# Substitutions in a nanobody designed against a Bacteroidota tetratricopeptide repeat-containing protein

Target, a tetratricopeptide repeat-containing protein from Bacteroidota: MNHSEYIKSLENEQMPEGLSVYLQSLWLDKKGEWDRAHGLIDSLPGEDAARLHAYLHRKEGDLSNAGYWYSRVGTDRPDSSLDEEWDELLRYFLGKDGS

Starting nanobody, numbered sequentially along its chain: QVQLQESGGGLVQAGGSLRLSCAASGGIDSIIAMAWFRQAPGKAREFAAGIRAGSGRTDYEDSVKGRFTISRDNAKNTMYLQMNSLKPEDTAVYYCAAASAPYGRRGYEESYYAYWGKGTQVTVSS

Predicted complex (target, then binder):
Amino acid sequence: MNHSEYIKSLENEQMPEGLSVYLQSLWLDKKGEWDRAHGLIDSLPGEDAARLHAYLHRKEGDLSNAGYWYSRVGTDRPDSSLDEEWDELLRYFLGKDGS
Amino acid sequence: QVQLQESGGGLVQAGGSLRLSCAASGGIDSIIAMAWFRQAPGKAREFAAGIRAGSGRTDYEDSVKGRFTISRDNAKNTMYLQMNSLKPEDTAVYYCAAASAPYGRRGYEESYYAYWGKGTQVTVSS
């Protein structure tokens, strides 16, 4: 699935099949399903789950918790807007498709 | 594996204009940001202008603000640099660069960009 197809899929009620758990989290978040988006990655280890933790907690306004997760990925809170960060994460995870 | 190819370089008189192009192919959906860097003779390669793939937000190095305009045509997967009011100090090899990892703090850092073109020479005569 490419970026355009993913964006178009947000017009549908049902999430596409075959998305990685990270792409599923971003999809649910954009649909307003924050708790489900967080739940998909909540117990996952690794830097990629930490990237989504950071973004999701920043979006909900828990900046202290978001800061913890940004530090886990070796960065500070980005200067991107929330919408910019979402799109950057989408492109990052689309690039990991097939890994 | 993003591949980048620059074109549009050449010789121009001071005060003139050039438009650089950078065509991107392979893995293009993973491109988060693109930028132009330049390397003048005997100097380090430095950021000139950048653009974010999603938002279209642009950033410019101070010495080019108001003279250079970066843009992107998503349908053609091509980034442009319109360079006006060129000065001899703008003489450099201009490189197209692309990033596919998040959290490039300012996008000015060379290490943020994983993919690079071979460069195109711009020479501004006085």
């Amino acid at each position: 699935m490419n970026h355009s197809e993913y964006i178009k899929s947000l017009e549908n009620e049902q999430m596409p099949e075959g998305l990685s758990v990270y792409l599923q989290s971003l999809w649910l978040d954009k649909k307003g399903e924050w708790d489900r988006a967080h739940g998909l990655i909540d117990s996952l280890p690794g830097e990629d789950a930490a990237r989504l933790h950071a973004y999701l907690h920043r979006k909900e306004g828990d900046l202290s918790n978001a800061g913890y997760w940004y530090s886990r990925v070796g960065t500070d809170r980005p200067d991107s807007s929330l919408d910019e960060e979402w799109d950057e994460l989408l492109r990052y995870f689309l690039g990991k498709d097939g890994s | 594996q993003v591949q980048l190819q620059e074109s549009g370089g050449g010789l121009v008189q001071a005060g003139g204009s050039l438009r650089l192009s950078c065509a991107a192919s392979g893995g293009i959906d993973s491109i988060i940001a693109m930028a132009w860097f330049r390397q003048a003779p005997g100097k380090a390669r430095e950021f000139a202008a950048g653009i974010r793939a999603g938002s279209g937000r642009t950033d410019y190095e101070d010495s080019v603000k108001g003279r250079f305009t970066i843009s992107r045509d998503n349908a053609k997967n091509t980034m442009y640099l319109q360079m006006n009011s060129l000065k001899p100090e703008d003489t450099a090899v201009y490189y197209c660069a692309a990033a596919s990892a998040p959290y490039g703090r300012r996008g000015y850092e060379e290490s943020y960009y994983a993919y690079w073109g071979k460069g195109t020479q711009v020479t501004v005569s006085s």

All structures and outcomes here came from computation, not from laboratory measurement.

## The CDR1 and CDR2 side of the interface

Trial 1 introduced p.Ser30Tyr, p.Ile32Phe, p.Gly54Tyr and p.Pro102Ala into the starting nanobody. The variant ranked far lower, so the starting design remained the incumbent, the best design so far. In that design, binder Ile32 lay against the target's helical residues Glu88, Arg91 and Tyr92, and binder Pro102 against target Arg51 and Tyr92. Binder Ser30 and Gly54 only grazed the surface. The variant could not be placed reliably on the target, and no single substitution could be blamed.

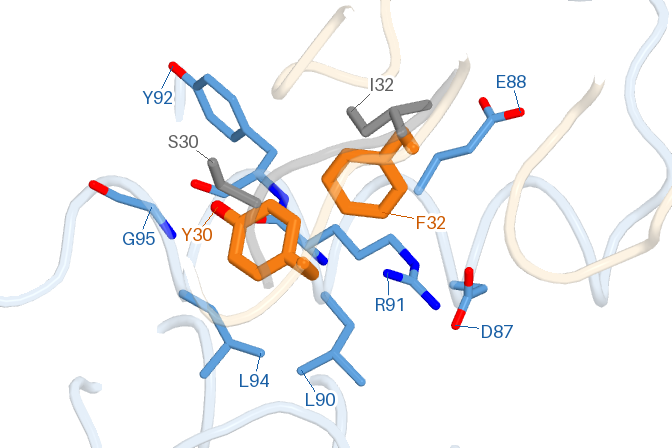
Substitutions p.Ile32Phe and p.Ser30Tyr, laid onto the incumbent's pose near target Glu88, Arg91 and Tyr92, with old side chains gray, new ones orange and target residues blue. These views use one predicted model apiece and draw its polar contacts as dashes; some don't hold up in repeat predictions, and the text doesn't count them.

Trial 2 combined p.Ser30Tyr, p.Arg57Lys, p.Ser100Ala and p.Tyr113Asp, and the modelled interaction became much weaker. The new tyrosine settled against target Leu94 and Gly95, but neighbouring binder Asp29 lost target Asn2 and His3, and binder Ile32 lost target Arg91. In CDR2, Lys57 kept the arginine's salt bridge to target Asp79 but not the one to Glu84. Binder positions 100 and 113 made little or no contact either way. The losses probably outweighed the new packing, though their cause was not isolated.

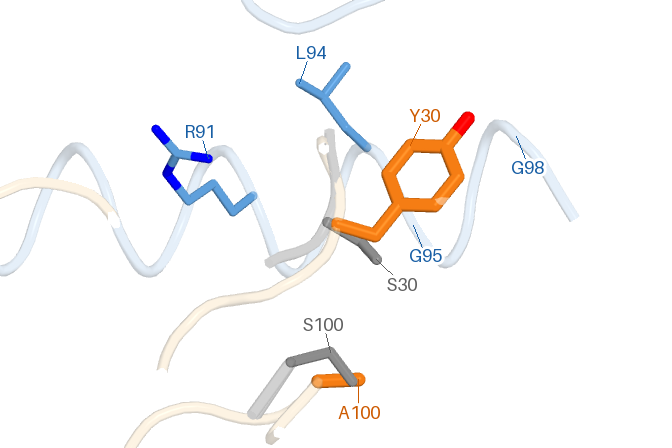
Substitutions p.Ser30Tyr and p.Ser100Ala, with target Arg91, Leu94 and Gly95.

In trial 3, p.Arg52Glu in CDR2 was predicted to be very harmful. Binder Arg52 had formed salt bridges with target Asp79, Glu84 and Glu88 and a hydrogen bond with Ser80. Reversing its charge presumably turned attraction to this acidic patch into repulsion, and no dependable binding geometry emerged.

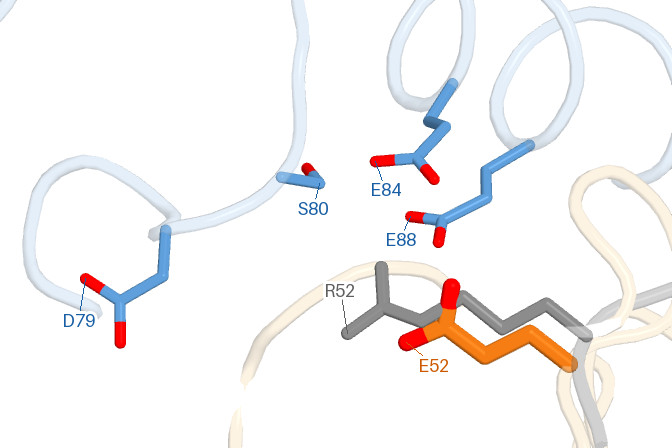
Substitution p.Arg52Glu, with target Asp79, Ser80, Glu84 and Glu88.

Trial 4 made p.Ser30Asn, p.Ile31Pro, p.Ser55Gly and p.Tyr103Ser together. This variant was predicted to bind far worse, and its position on the target was uncertain. In the incumbent, the backbone of binder Ile31 had hydrogen-bonded to target Arg91, binder Ser55 had hydrogen-bonded to target Glu84, and binder Tyr103 had made broad contact from CDR3. Proline restricts the backbone and glycine lacks serine's hydroxyl, but the effects could not be separated.

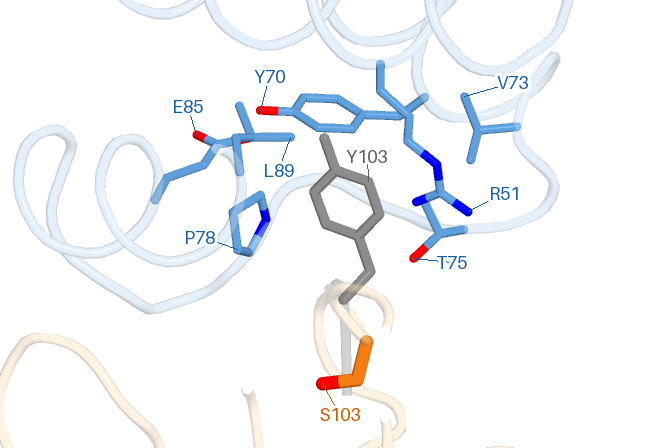
Substitution p.Tyr103Ser, with target Arg51, Tyr70, Pro78 and Glu85.

Trial 5 tested p.Asp29His in CDR1, which ranked far below the incumbent. The aspartate had rested against target Asn2 and His3 and hydrogen-bonded to the His3 backbone. Histidine retained only the contact with Asn2. A carboxylate is a good acceptor for backbone amides near the start of a helix, and the bulkier, mostly neutral ring apparently could not take over that role.

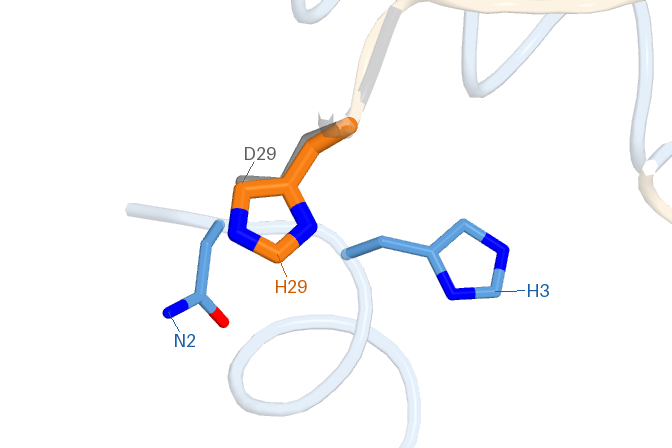
Substitution p.Asp29His, with target Asn2 and His3.

## CDR3 and the neighbouring loops

Trial 6 made p.Arg105Lys in CDR3, and the substitution was predicted to be harmless. The arginine had hydrogen-bonded to the backbone of Arg77 in a target loop, whereas lysine made no lasting contact. That bond therefore seemed to contribute little, at least while the positive charge remained. With nothing gained, the incumbent stood.

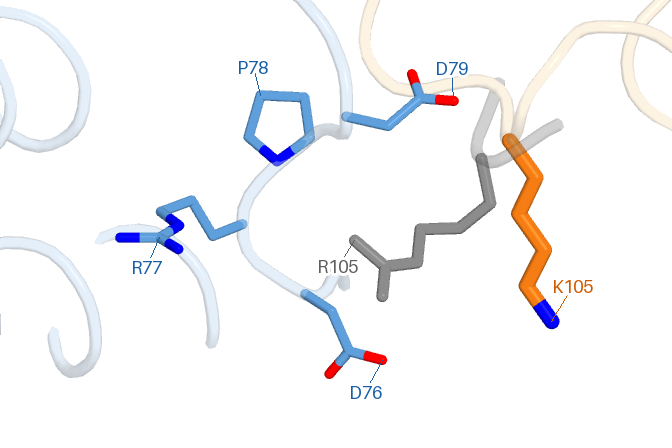
Substitution p.Arg105Lys, with target Asp76, Arg77, Pro78 and Asp79.

With p.Pro102Lys, in trial 7, the modelled interaction weakened sharply. Binder Pro102 had nestled against target Arg51 and Tyr92, and the variant had no trustworthy placement. Lysine probably suited the site poorly because it brought positive charge close to target Arg51 and removed the ring that stiffened CDR3.

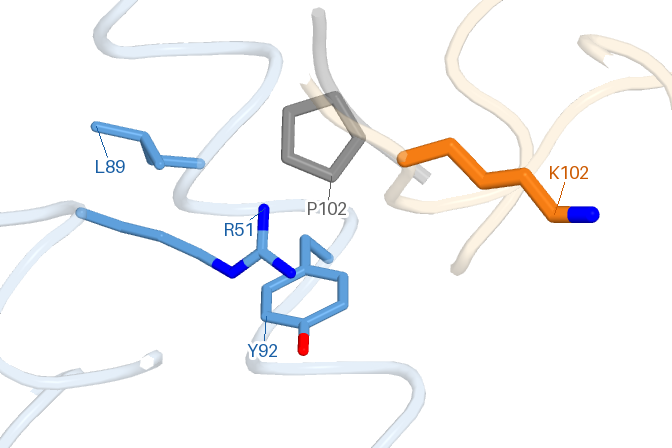
Substitution p.Pro102Lys, laid onto the incumbent's pose near target Arg51, Leu89 and Tyr92.

Trial 8 introduced p.Ala53Asp in CDR2 and ranked much lower. The alanine had only brushed target Arg91. Although an aspartate might have paired with that arginine, no reliable complex was obtained, and the original contact did not explain why. One possibility was that the acidic residues near target Arg91, including Asp87 and Glu88, disfavored another negative charge.

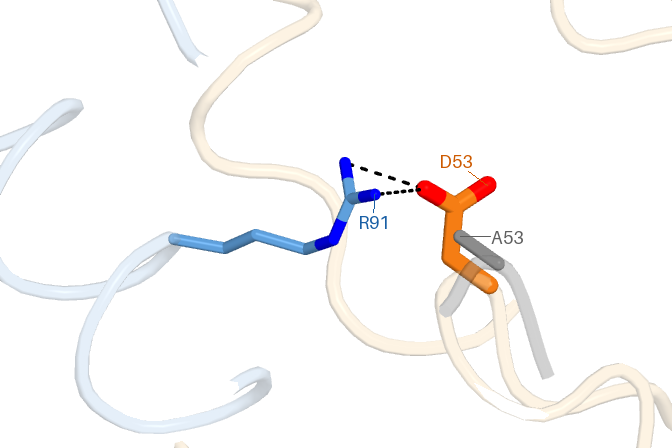
Substitution p.Ala53Asp, with target Arg91.

Trial 9 brought together p.Ile32Leu, p.Arg52Gly, p.Gly54Val and p.Tyr103Trp. The set was predicted to be very harmful and left the binding geometry unresolved. Glycine at binder position 52 could form none of the arginine's salt bridges, a plausible cause given trial 3. However, the side chains at binder positions 32, 54 and 103 changed shape at the same time and may have contributed.

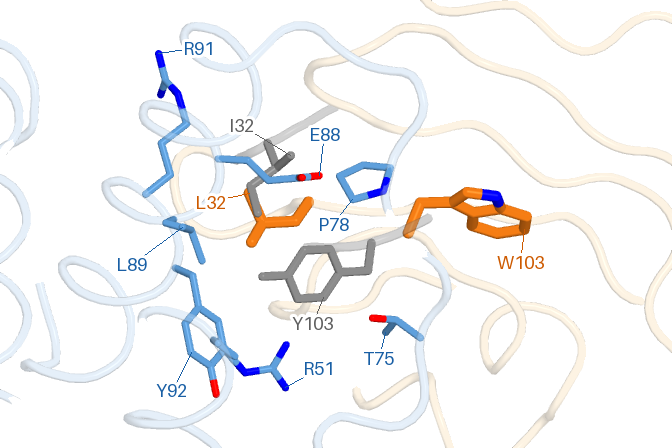
Substitutions p.Tyr103Trp and p.Ile32Leu, with target Arg51, Pro78, Glu88, Arg91 and Tyr92.

In trial 10, p.Asp29Glu was predicted to bind worse, though by less than the histidine variant. Glutamate kept the contact with target Asn2 and the hydrogen bond to the His3 backbone, but no longer lay snugly against His3. Together, the two variants suggested that the carboxylate mattered and that aspartate's shorter reach positioned it better.

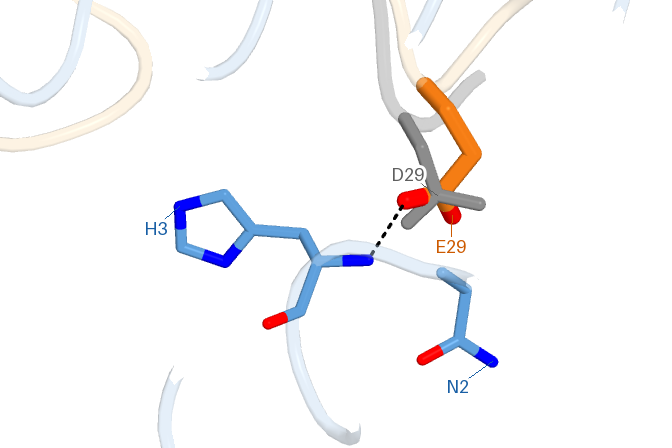
Substitution p.Asp29Glu, with target Asn2 and His3.

Trial 11 combined p.Ile32Ala, p.Ser55Ala, p.Arg57Leu and p.Ser100Tyr. The variant ranked far lower and could not be positioned with any certainty. It shortened the binder side chain lying against target Glu88, Arg91 and Tyr92, removed the hydroxyl bonded to target Glu84, and removed the charge paired with target Asp79 and Glu84. It also added bulk near target Tyr92. Any of these changes could have mattered.

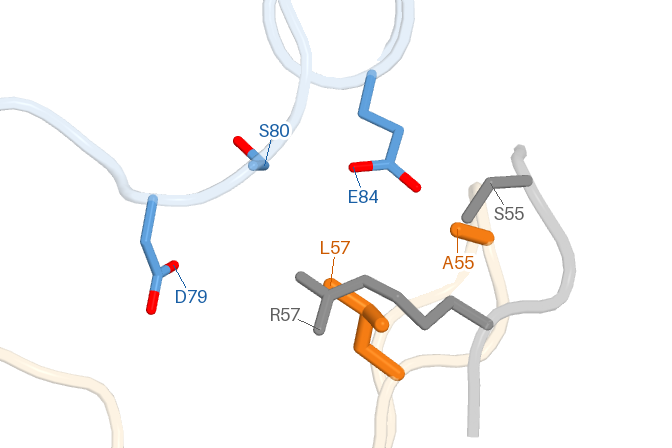
Substitutions p.Arg57Leu and p.Ser55Ala, with target Asp79, Ser80 and Glu84.

Trial 12 made p.Pro102Ile, and the modelled interaction became weaker. Isoleucine kept the contact with target Tyr92 but leaned on Glu88 and Leu89 in place of Arg51. Elsewhere, binder Arg57 lost its salt bridge to target Asp79. A nonpolar side chain was tolerated better than lysine, yet proline's compact, rigid shape still appeared to seat the loop best.

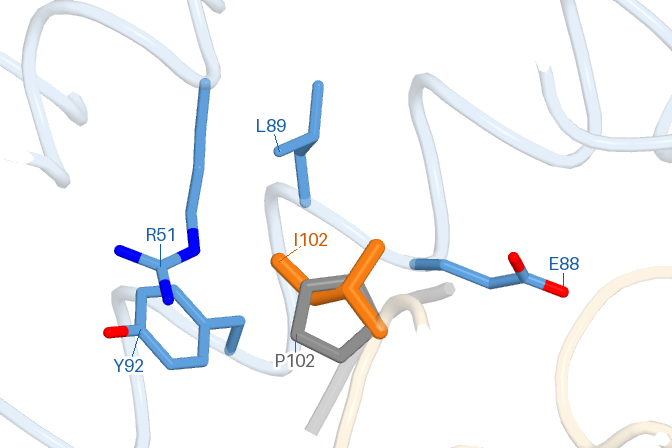
Substitution p.Pro102Ile, with target Arg51, Glu88, Leu89 and Tyr92.

Trial 13 tested p.Gly54Asp in CDR2, which was predicted to bind much worse. The glycine had lightly touched target Asp87 and Arg91, and the variant gave no credible docked arrangement. The new carboxylate would have faced a helix bearing target Asp83, Glu84 and Asp87, so charge repulsion was a likely explanation.

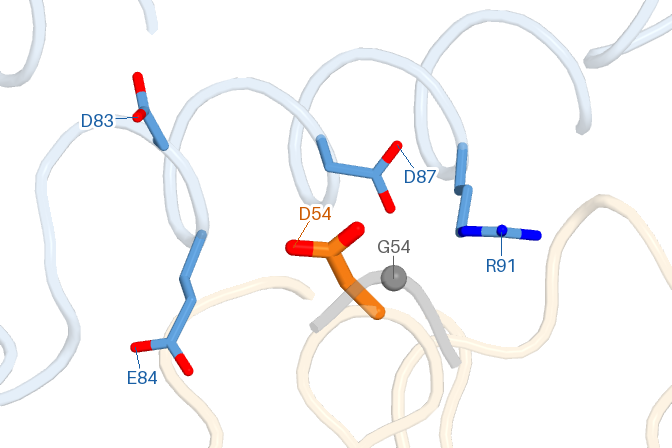
Substitution p.Gly54Asp, with target Asp83, Glu84, Asp87 and Arg91.

## The CDR3 tip and the helical face

In trial 14, p.Tyr103Gly ranked higher and became the incumbent. The tyrosine had contacted target Arg51, Tyr70, Val73, Thr75, Pro78 and Glu85, with a hydrogen bond to Glu85, whereas glycine made no persistent contact. Neighbouring binder Pro102, however, gained a backbone hydrogen bond to target Arg51 and packing against Glu88, while binder Ile32 lost its packing against target Arg91. Removing the ring may have let CDR3 settle more favorably. Extensive contact had not made the tyrosine necessary.

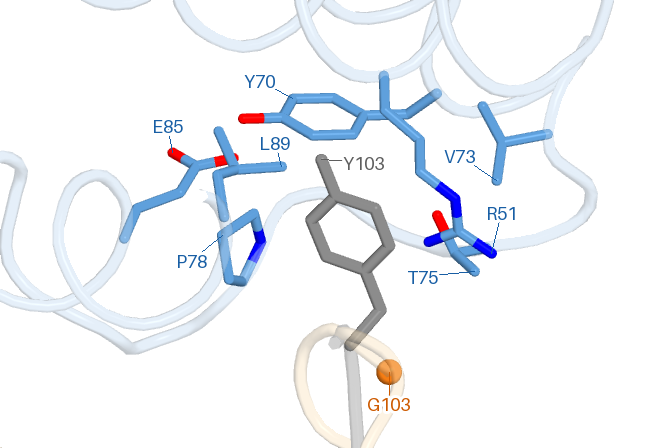
Substitution p.Tyr103Gly, with target Arg51, Tyr70, Val73, Thr75, Pro78 and Glu85.

Trial 15 added p.Ala101Ile to this incumbent. The modelled interaction grew stronger, and the substitution was carried forward. The contacts did not account for the gain, since alanine had rested against target Tyr92 and isoleucine only skimmed Arg51 and Tyr92. Its branched side chain may have helped shape the loop.

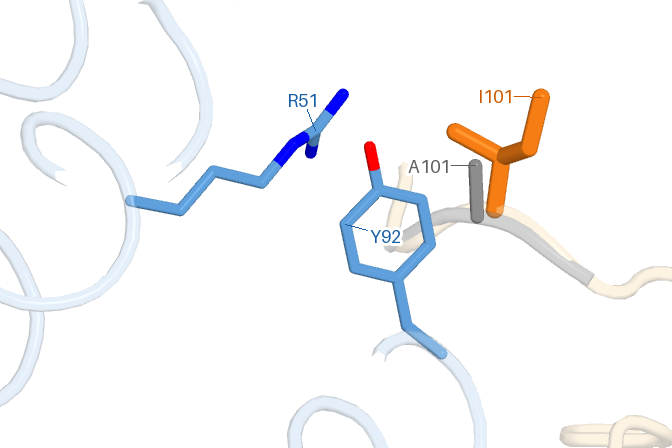
Substitution p.Ala101Ile, with target Arg51 and Tyr92.

Trial 16 introduced p.Ser100Asn, which ranked about level with the incumbent and was not retained. Both serine and asparagine made only glancing contact with target Tyr92. Exchanging one small polar side chain for another at the margin of the interface evidently changed little.

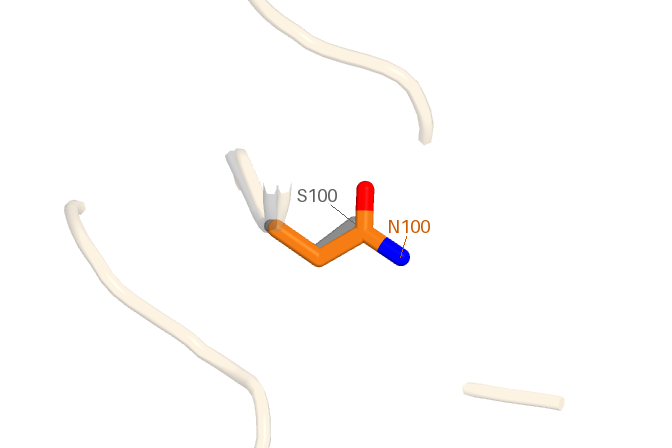
Substitution p.Ser100Asn, with no target residue close enough to be drawn.

In trial 17, p.Ile32Glu in CDR1 was predicted to be severely harmful. In the incumbent, the isoleucine lay against target Glu88 and Arg91, whose side chains offer nonpolar stems beneath their charged tips. Glutamate probably gave up that packing while placing a like charge beside target Glu88. The variant found no well-defined position.

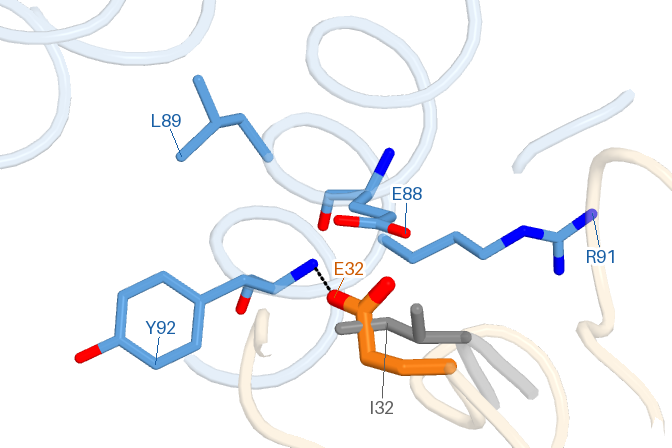
Substitution p.Ile32Glu, with target Glu88, Leu89, Arg91 and Tyr92.

Trial 18 combined p.Ser30Gly, p.Ala53Val, p.Gly54Tyr and p.Gly104Ser. The variant was predicted to bind better and replaced the incumbent. Binder Tyr54 lay along target Asp83, Glu84 and Asp87, where glycine had made a backbone hydrogen bond to Asp87. Binder Ser104 hydrogen-bonded to the side chain and backbone of target Asp79, where glycine had only brushed the loop. Binder Gly30 remained peripheral, and Val53 touched target Arg91 more lightly than alanine had.

Elsewhere, binder Ile32 regained target Tyr92 and binder Arg57 regained its salt bridge to target Asp79. Binder Arg52 lost target Asp79 and Ser80, and binder Ser55 lost its packing against target Glu84. Binder Tyr54 and Ser104 were plausible contributors, but neither was tested alone, and p.Gly54Tyr had also appeared in the low-ranking set of trial 1.

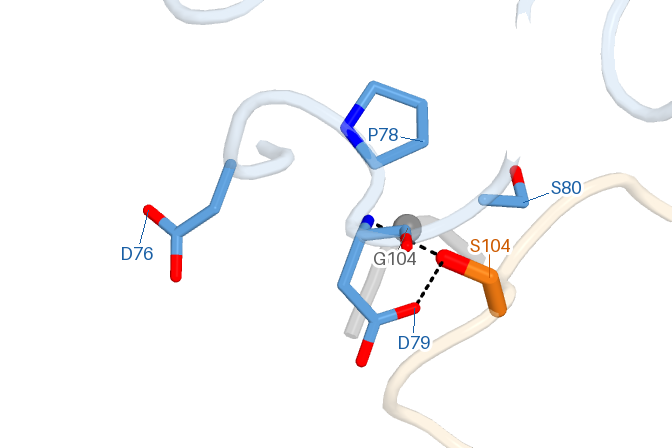
Substitution p.Gly104Ser, with target Asp76, Pro78, Asp79 and Ser80.

## What the target asks of a binder

The best design overall came from trial 18 and carried p.Ser30Gly, p.Ala53Val, p.Gly54Tyr, p.Ala101Ile, p.Tyr103Gly and p.Gly104Ser. It ranked far higher than the starting nanobody, and its interface was predicted with confidence.

Its sequence was: QVQLQESGGGLVQAGGSLRLSCAASGGIDGIIAMAWFRQAPGKAREFAAGIRVYSGRTDYEDSVKGRFTISRDNAKNTMYLQMNSLKPEDTAVYYCAAASIPGSRRGYEESYYAYWGKGTQVTVSS

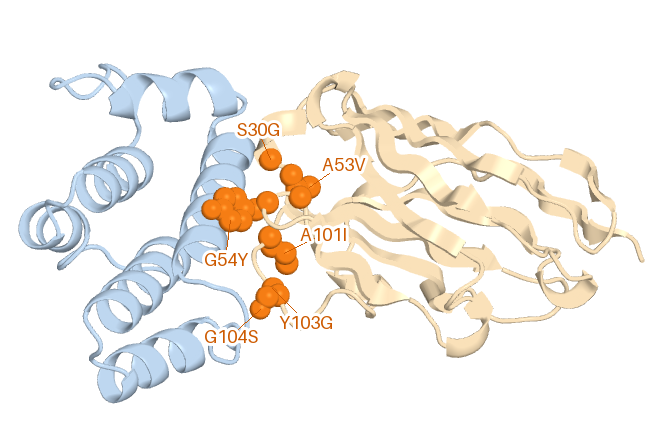
The whole final complex, with the target pale blue, the binder pale orange and the side chains that differ from the start shown as orange spheres.

The predictions favored positive and hydrogen-bonding side chains against the target's acidic patch. In the final model, binder Arg52 paired with target Glu88, binder Arg57 and Ser104 engaged target Asp79, and binder Ser55 bonded to target Glu84. Uncharged binder Tyr54 lay along the acidic helix. Of these residues, only Arg52 was supported by a substitution made alone.

Around target Tyr92, the predictions favored nonpolar binder residues: isoleucine at 32 and 101 and proline at 102, followed by glycine in place of the bulky tyrosine at 103. At target Asn2 and His3, they favored a short carboxylate, binder Asp29. Binder positions 100 and 105 tolerated conservative changes.

The changes to avoid, according to the predictions, were negative charge at binder positions 32, 52, 53 or 54, lysine or isoleucine in place of binder Pro102, and histidine or glutamate in place of binder Asp29.